# Mutating a minibinder against a bacterial RNA-binding protein

The target is an RNA-binding protein from the Terrabacteria group: MIKLEIDTPYITLQQALKLSGIIGSGGSAKAILQQNLVLVNDIPEQRRGRKLIPGDQVIVFDETLLIEKSNHEH

The starting minibinder is: EELTEEEIELRREFRRVIIRIFRRLFERLGIDSRDIIRELRSLDDEDLVRRARRIYNKYKGRFARVNRRLARSLNLILNAFRNILQQ

The two are predicted to dock like this:
């Protein structure tokens, strides 16, 4: 399980996959998304621009990503 | 005919994930997978996916009992790799 802390209202699915190291920094999620290998909250998602908010769960390959709100103030 | 660097890296990632998941599932079953993994690593992509499908089919009931979600993920990954190779 990989926990991604964000201090913005959301990040996109492609950003989450890159930040977690599941795809390379220059890679595209398009191929794995088109194969329905990525679930957002248990539903297949094919849009790399899908907005993820704190509490969202992404399942891809044998990894689980959990989006969490950063507790930073300012 | 000629694969891009992105396609080559994607195929490598599929191979790594398939092998890792088999290793995890066999470990949960208490089965030594060293010979199976060595065989899979020796095969080209097309032969790997076919052999991996046969291994999956042989163990799928036992895999599902030890980790249903991971077994389902392996099935989906094998389907996806086959599709990518046939494009």
């Amino acid at each position: 399980m990989i926990k991604l802390e964000i201090d913005t209202p959301y990040i996109t699915l492609q950003q989450a996959l890159k930040l977690s190291g599941i795809i390379g920094s220059g890679g595209s999620a398009k191929a794995i998304l088109q194969q329905n290998l990525v679930l957002v909250n248990d539903i297949p998602e094919q849009r790399r621009g899908r907005k993820l908010i704190p509490g969202d769960q992404v399942i891809v390959f044998d990894e689980t990503l959990l989006i969490e709100k950063s507790n930073h103030e300012h | 005919e000629e694969l891009t660097e992105e396609e080559i890296e994607l195929r490598r990632e599929f191979r790594r994930v398939i092998i890792r998941i088999f290793r995890r599932l066999f470990e949960r079953l208490g089965i030594d997978s060293r010979d199976i993994i060595r065989e899979l690593r020796s095969l080209d992509d097309e032969d790997l996916v076919r052999r991996a499908r046969r291994i999956y089919n042989k163990y799928k009931g036992r895999f599902a009992r030890v980790n249903r979600r991971l077994a389902r993920s392996l099935n989906l990954i094998l389907n996806a790799f086959r599709n990518i190779l046939q494009q």

Every structure and every effect on binding described here is predicted by computation, not measured.

1. Does I21R weaken binding? Yes, it is predicted to. In the starting design, our first incumbent, Ile21 of binder helix 1 rests against target Asp62. With arginine there, the binder cannot be placed reliably on the target. A positive charge beside aspartate sounds attractive, but the longer side chain may not fit where isoleucine does.

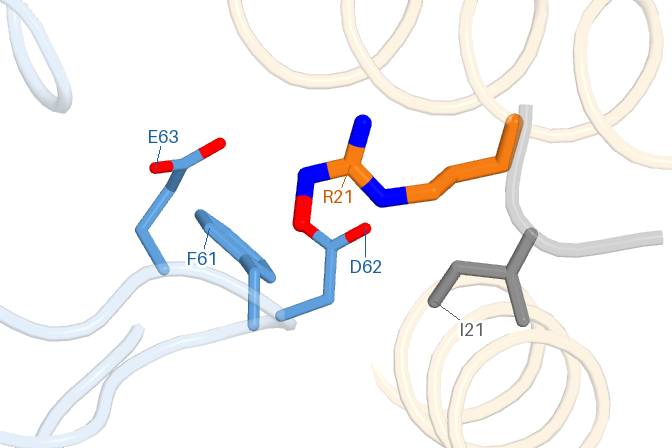
I21R near target Phe61, Asp62 and Glu63, with the old side chain in gray, the new one in orange and target residues in blue. Each close-up shows one of several predicted models, with close polar atoms joined by dashes; the text counts only contacts that most of the models share.

2. If R20P were made, would binding to the target suffer? Yes, predicted binding suffers. Arg20 in binder helix 1 forms a salt bridge with target Asp62, and the mutant has no dependable bound arrangement. Proline removes the charge and lacks the backbone NH that a helix uses for hydrogen bonding, so either loss could be responsible.

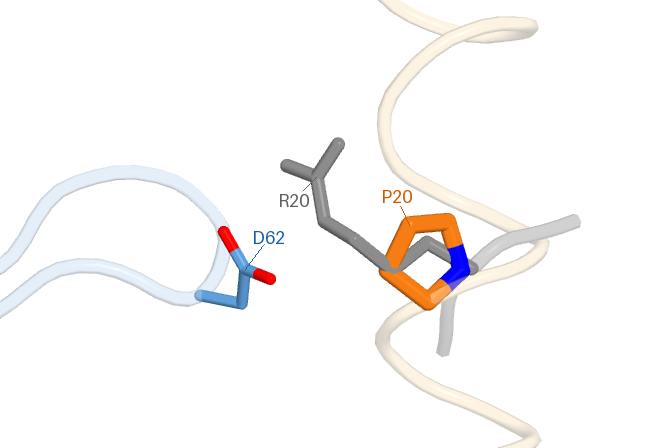
R20P beside target Asp62.

3. What does A80Q do to the interaction with the target? It loosens the modelled interaction. Ala80 in binder helix 4 sits against target Gln35 and Leu37, whereas glutamine leaves the binder's placement uncertain. A likely reason is that a space suited to a methyl group cannot take a longer, polar side chain.

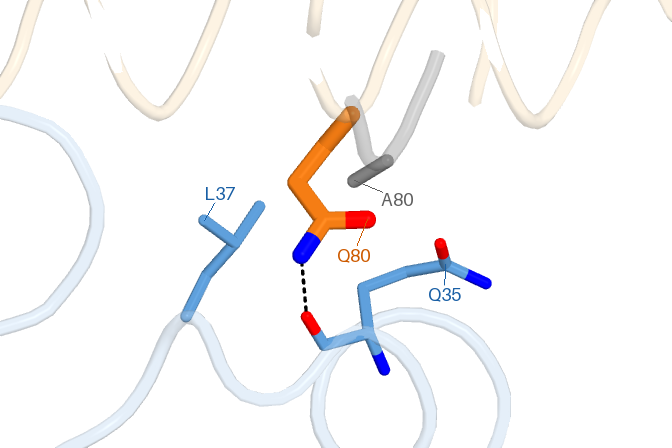
A80Q with target Gln35 and Leu37.

4. If we introduced L10I, should we expect the binder to improve? No, expect no meaningful change. Leu10 in binder helix 1 only grazes target Ala31 and Ile32, while isoleucine settles against Ala31 alone. This looks like an even trade of hydrophobic contacts, and the incumbent stays.

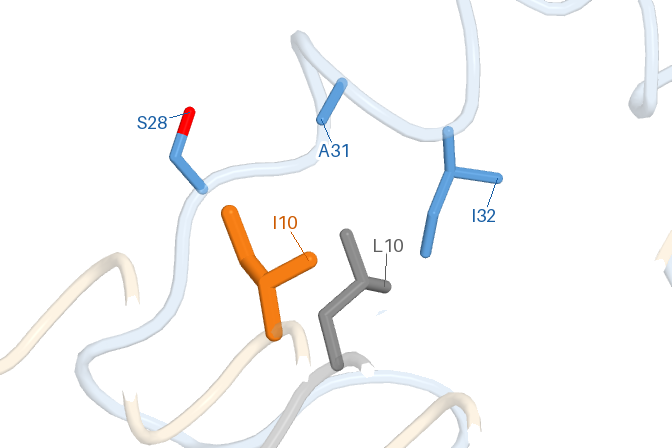
L10I with target Ser28, Ala31 and Ile32.

5. Does R20K weaken binding? No, predicted binding looks unaffected. The binder's Arg20 pairs with target Asp62; lysine keeps that salt bridge, lies against the aspartate and also reaches target Glu63. Either positive side chain seems to suit this acidic patch, but the added contacts bring no clear gain, so arginine is retained.

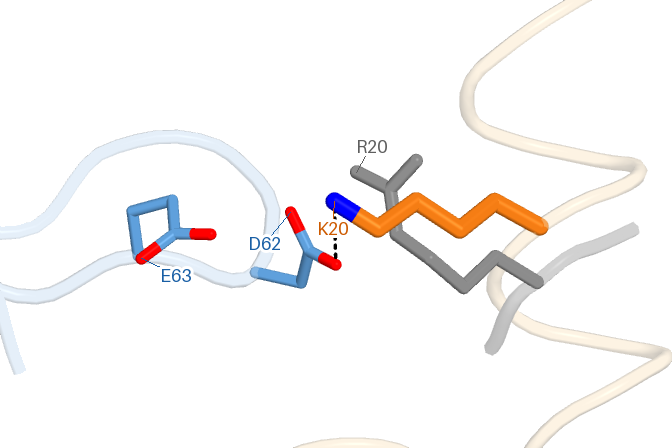
R20K beside target Asp62 and Glu63.

6. Would binding suffer if L10R were made? Yes, it is expected to suffer. The binder's Leu10 lightly touches target Ala31 and Ile32, and with arginine no convincing complex emerges. Those nonpolar neighbours probably offer a charged group nothing in return for the water it would shed.

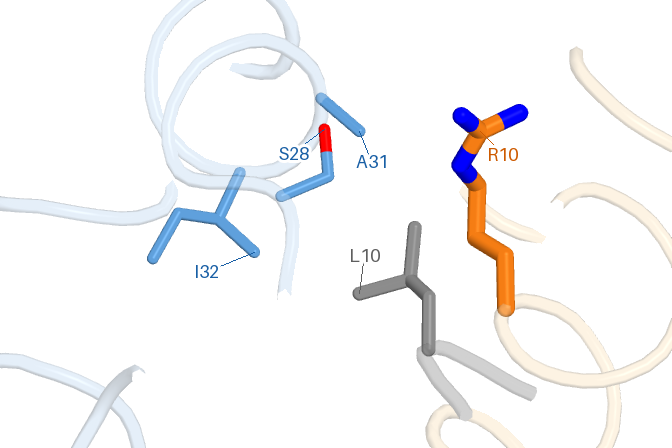
L10R near target Ser28, Ala31 and Ile32.

7. What does R24E do to the interaction? Nothing notable; the computed interaction holds. Arg24 in binder helix 1 makes a salt bridge to target Asp62, while glutamate makes no lasting contact. The bridge appears dispensable in this design, and glutamate may escape repulsion by staying clear of the target. The mutation is not kept.

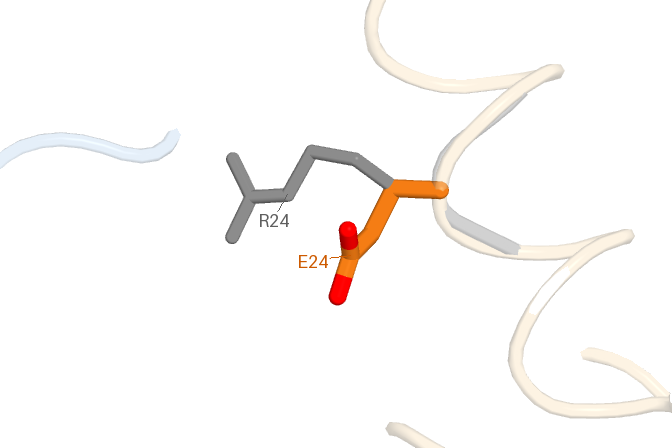
R24E, with the old binder laid onto the new pose and no target residue close enough to draw.

8. Should we expect L76K to improve the binder? No, expect much the same result. Leu76 in binder helix 4 merely brushes target Leu37, and lysine does likewise. The position probably lies at the rim of the interface, where a charge can remain in water. The incumbent stands.

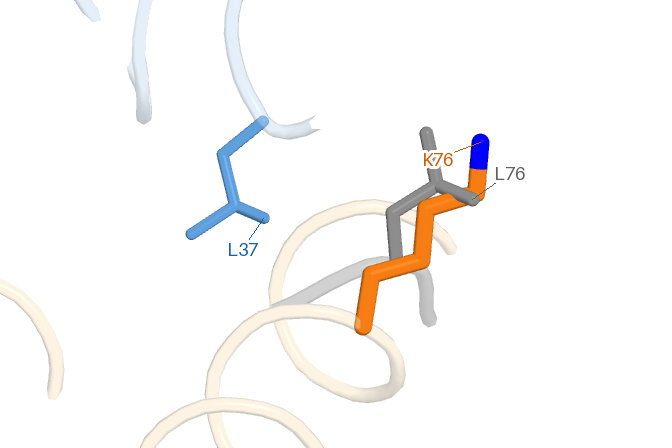
L76K near target Leu37.

9. Does L10G weaken binding? No, modelled binding is about the same. The faint contacts of binder Leu10 with target Ala31 and Ile32 shrink to a brush with Ala31. The binder also shifts: its Arg24 gains a salt bridge to target Glu63, and its Ala80 leaves target Leu37. These changes may offset each other, or leucine may simply contribute little. Glycine is not adopted.

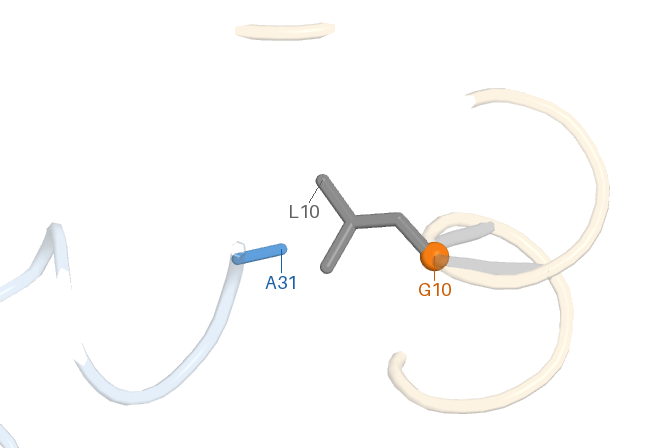
L10G near target Ala31, with the old binder laid onto the new pose.

10. If E13I were made, would binding suffer? No, predicted binding actually improves greatly. Glu13 in binder helix 1 hardly reaches target Phe61, whereas isoleucine nestles against both Ile23 and Phe61. The binder's Glu9 also gains a hydrogen bond to the backbone of target Gly24. The gain plausibly comes from covering a hydrophobic patch with a nonpolar side chain in place of a charge. E13I becomes the incumbent.

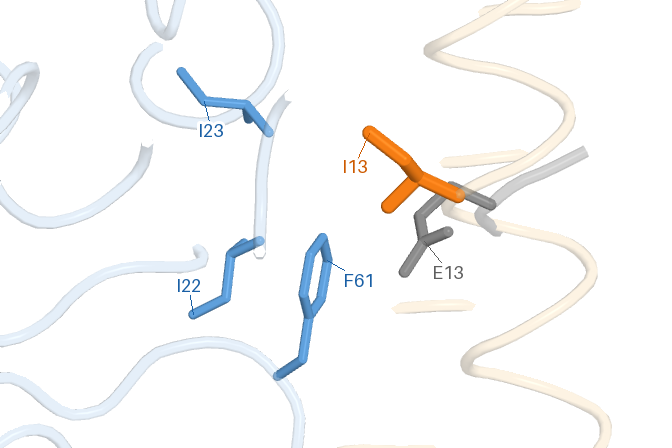
E13I with target Ile22, Ile23 and Phe61.

11. What does F14L do to the interaction? It is predicted to loosen it. Phe14 in binder helix 1 spans target Leu37 and Phe61, but leucine keeps only Phe61. The aromatic ring's reach seems to matter, and a new hydrogen bond from binder Ser73 to the backbone of target Phe61 does not make up the difference. Phenylalanine stays.

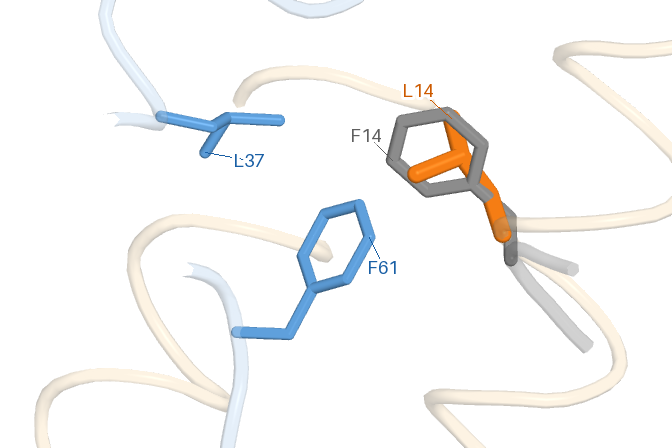
F14L with target Leu37 and Phe61.

12. If we introduced L10V, should we expect the binder to improve? Yes, improvement is expected. In this incumbent, Leu10 lies against target Ala31 and Ile32. Valine keeps the Ala31 contact, while the binder's Ile13 now reaches Ile32. The shorter side chain may give Ile13 room; the neutral isoleucine and glycine trials came before Ile13 was present. L10V/E13I becomes the incumbent.

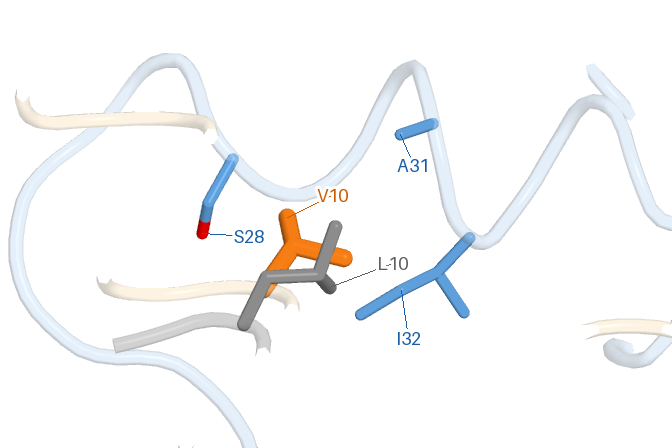
L10V beside target Ser28, Ala31 and Ile32.

13. Does E5P weaken binding? No, it strengthens predicted binding. Neither glutamate nor proline at this binder position touches the target consistently. Nearby, binder Glu9 gains a hydrogen bond to target Ser25, while binder Glu6 loses contact with target Ser28. Proline is often comfortable at the beginning of a helix and may steady helix 1 here, though the contacts do not settle the cause. E5P/L10V/E13I becomes the incumbent.

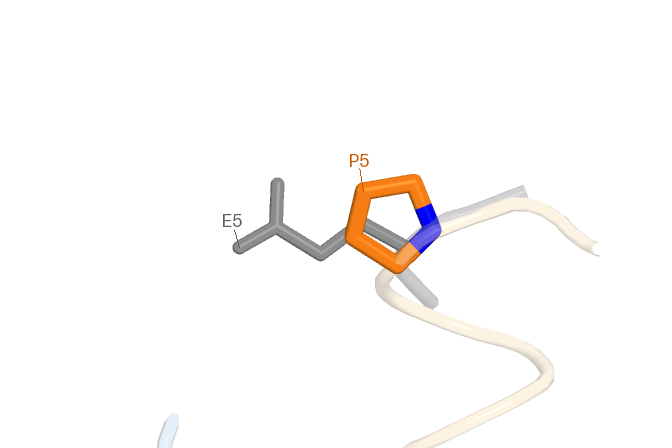
E5P, with no target residue close enough to draw.

14. Would binding suffer if R24A were made? Yes, computed binding suffers. The incumbent's Arg24 forms salt bridges with target Asp62 and Glu63, and alanine holds on to neither. R24E was tolerated in the starting design, where arginine reached only Asp62, so the position may matter more now that it engages both acids. Arginine stays.

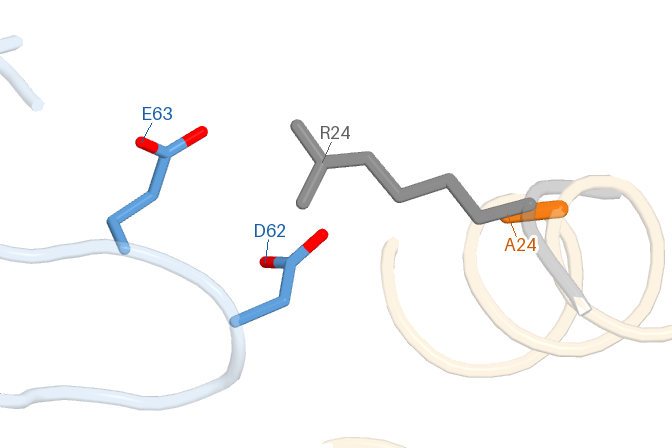
R24A near target Asp62 and Glu63.

15. What does A80H do to the interaction? It loosens the predicted interaction severely. The binder's Ala80 fits against target Gln35 and Leu37, but histidine yields no trustworthy bound structure. Together with A80Q, this suggests that helix 4 approaches too closely here for a bulky side chain. Alanine is retained.

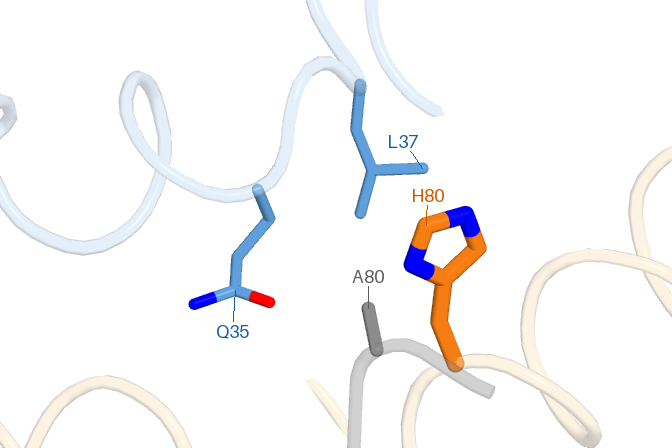
A80H with target Gln35 and Leu37.

16. Should we expect E6R to improve the binder? No, expect a steep decline. Glu6 in binder helix 1 lies against target Gly27, and so does arginine, so the contacts do not explain the result. The reversed charge might be unfavorable near the target, or near the partially positive start of the binder's own helix. Glutamate stays.

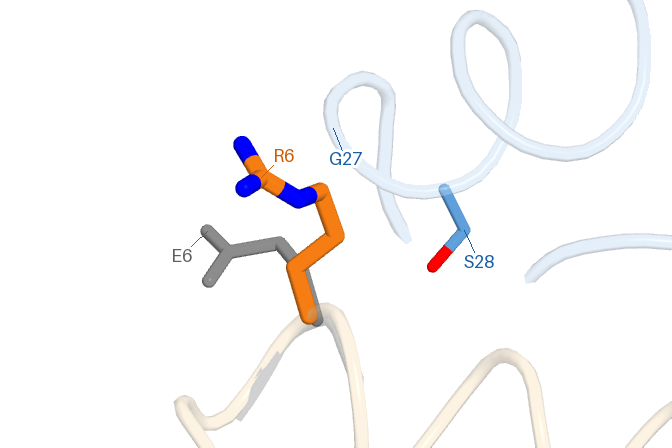
E6R beside target Gly27 and Ser28.

The best design overall is E5P/L10V/E13I, with a confidently modelled interface and far better predicted binding than the start: EELTPEEIEVRRIFRRVIIRIFRRLFERLGIDSRDIIRELRSLDDEDLVRRARRIYNKYKGRFARVNRRLARSLNLILNAFRNILQQ

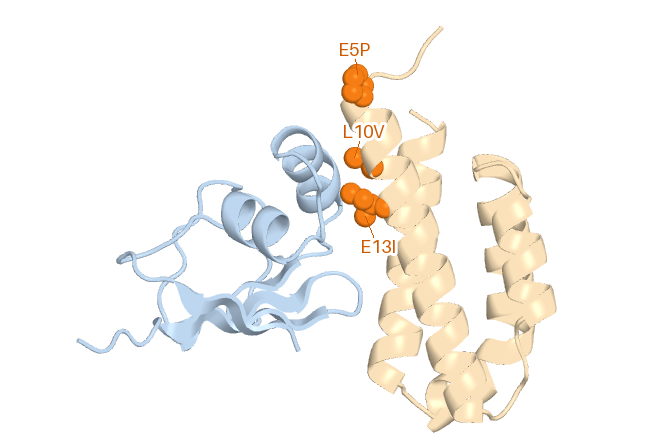
The whole final complex, with the target in pale blue, the binder in pale orange and side chains that differ from the start as orange spheres.

Against this target, the predictions favor a hydrophobic centre flanked by polar contacts. Binder Ile13, Phe14, Val17 and Ile77 gather around target Phe61, with Ile13 also covering target Ile23 and Ile32. A nonpolar side chain at binder position 13 brings the largest gain, and phenylalanine does better than leucine at 14. Once Ile13 is present, compact valine is favored over leucine at 10. Position 80 is best left small, facing target Gln35 and Leu37.

On one flank, the predictions favor positive side chains facing target Asp62 and Glu63: arginine or lysine at binder position 20 and, in the improved design, arginine at 24, with Ile21 between them. On the other, binder Glu9 hydrogen-bonds to target Gly24, Ser25 and Ser28, although no trial tests it directly, and proline is favored at binder position 5. The binder mutations to avoid are arginine at 6, 10 or 21, proline within the helix at 20, trimming Phe14 to leucine or Arg24 to alanine, and added bulk at 80.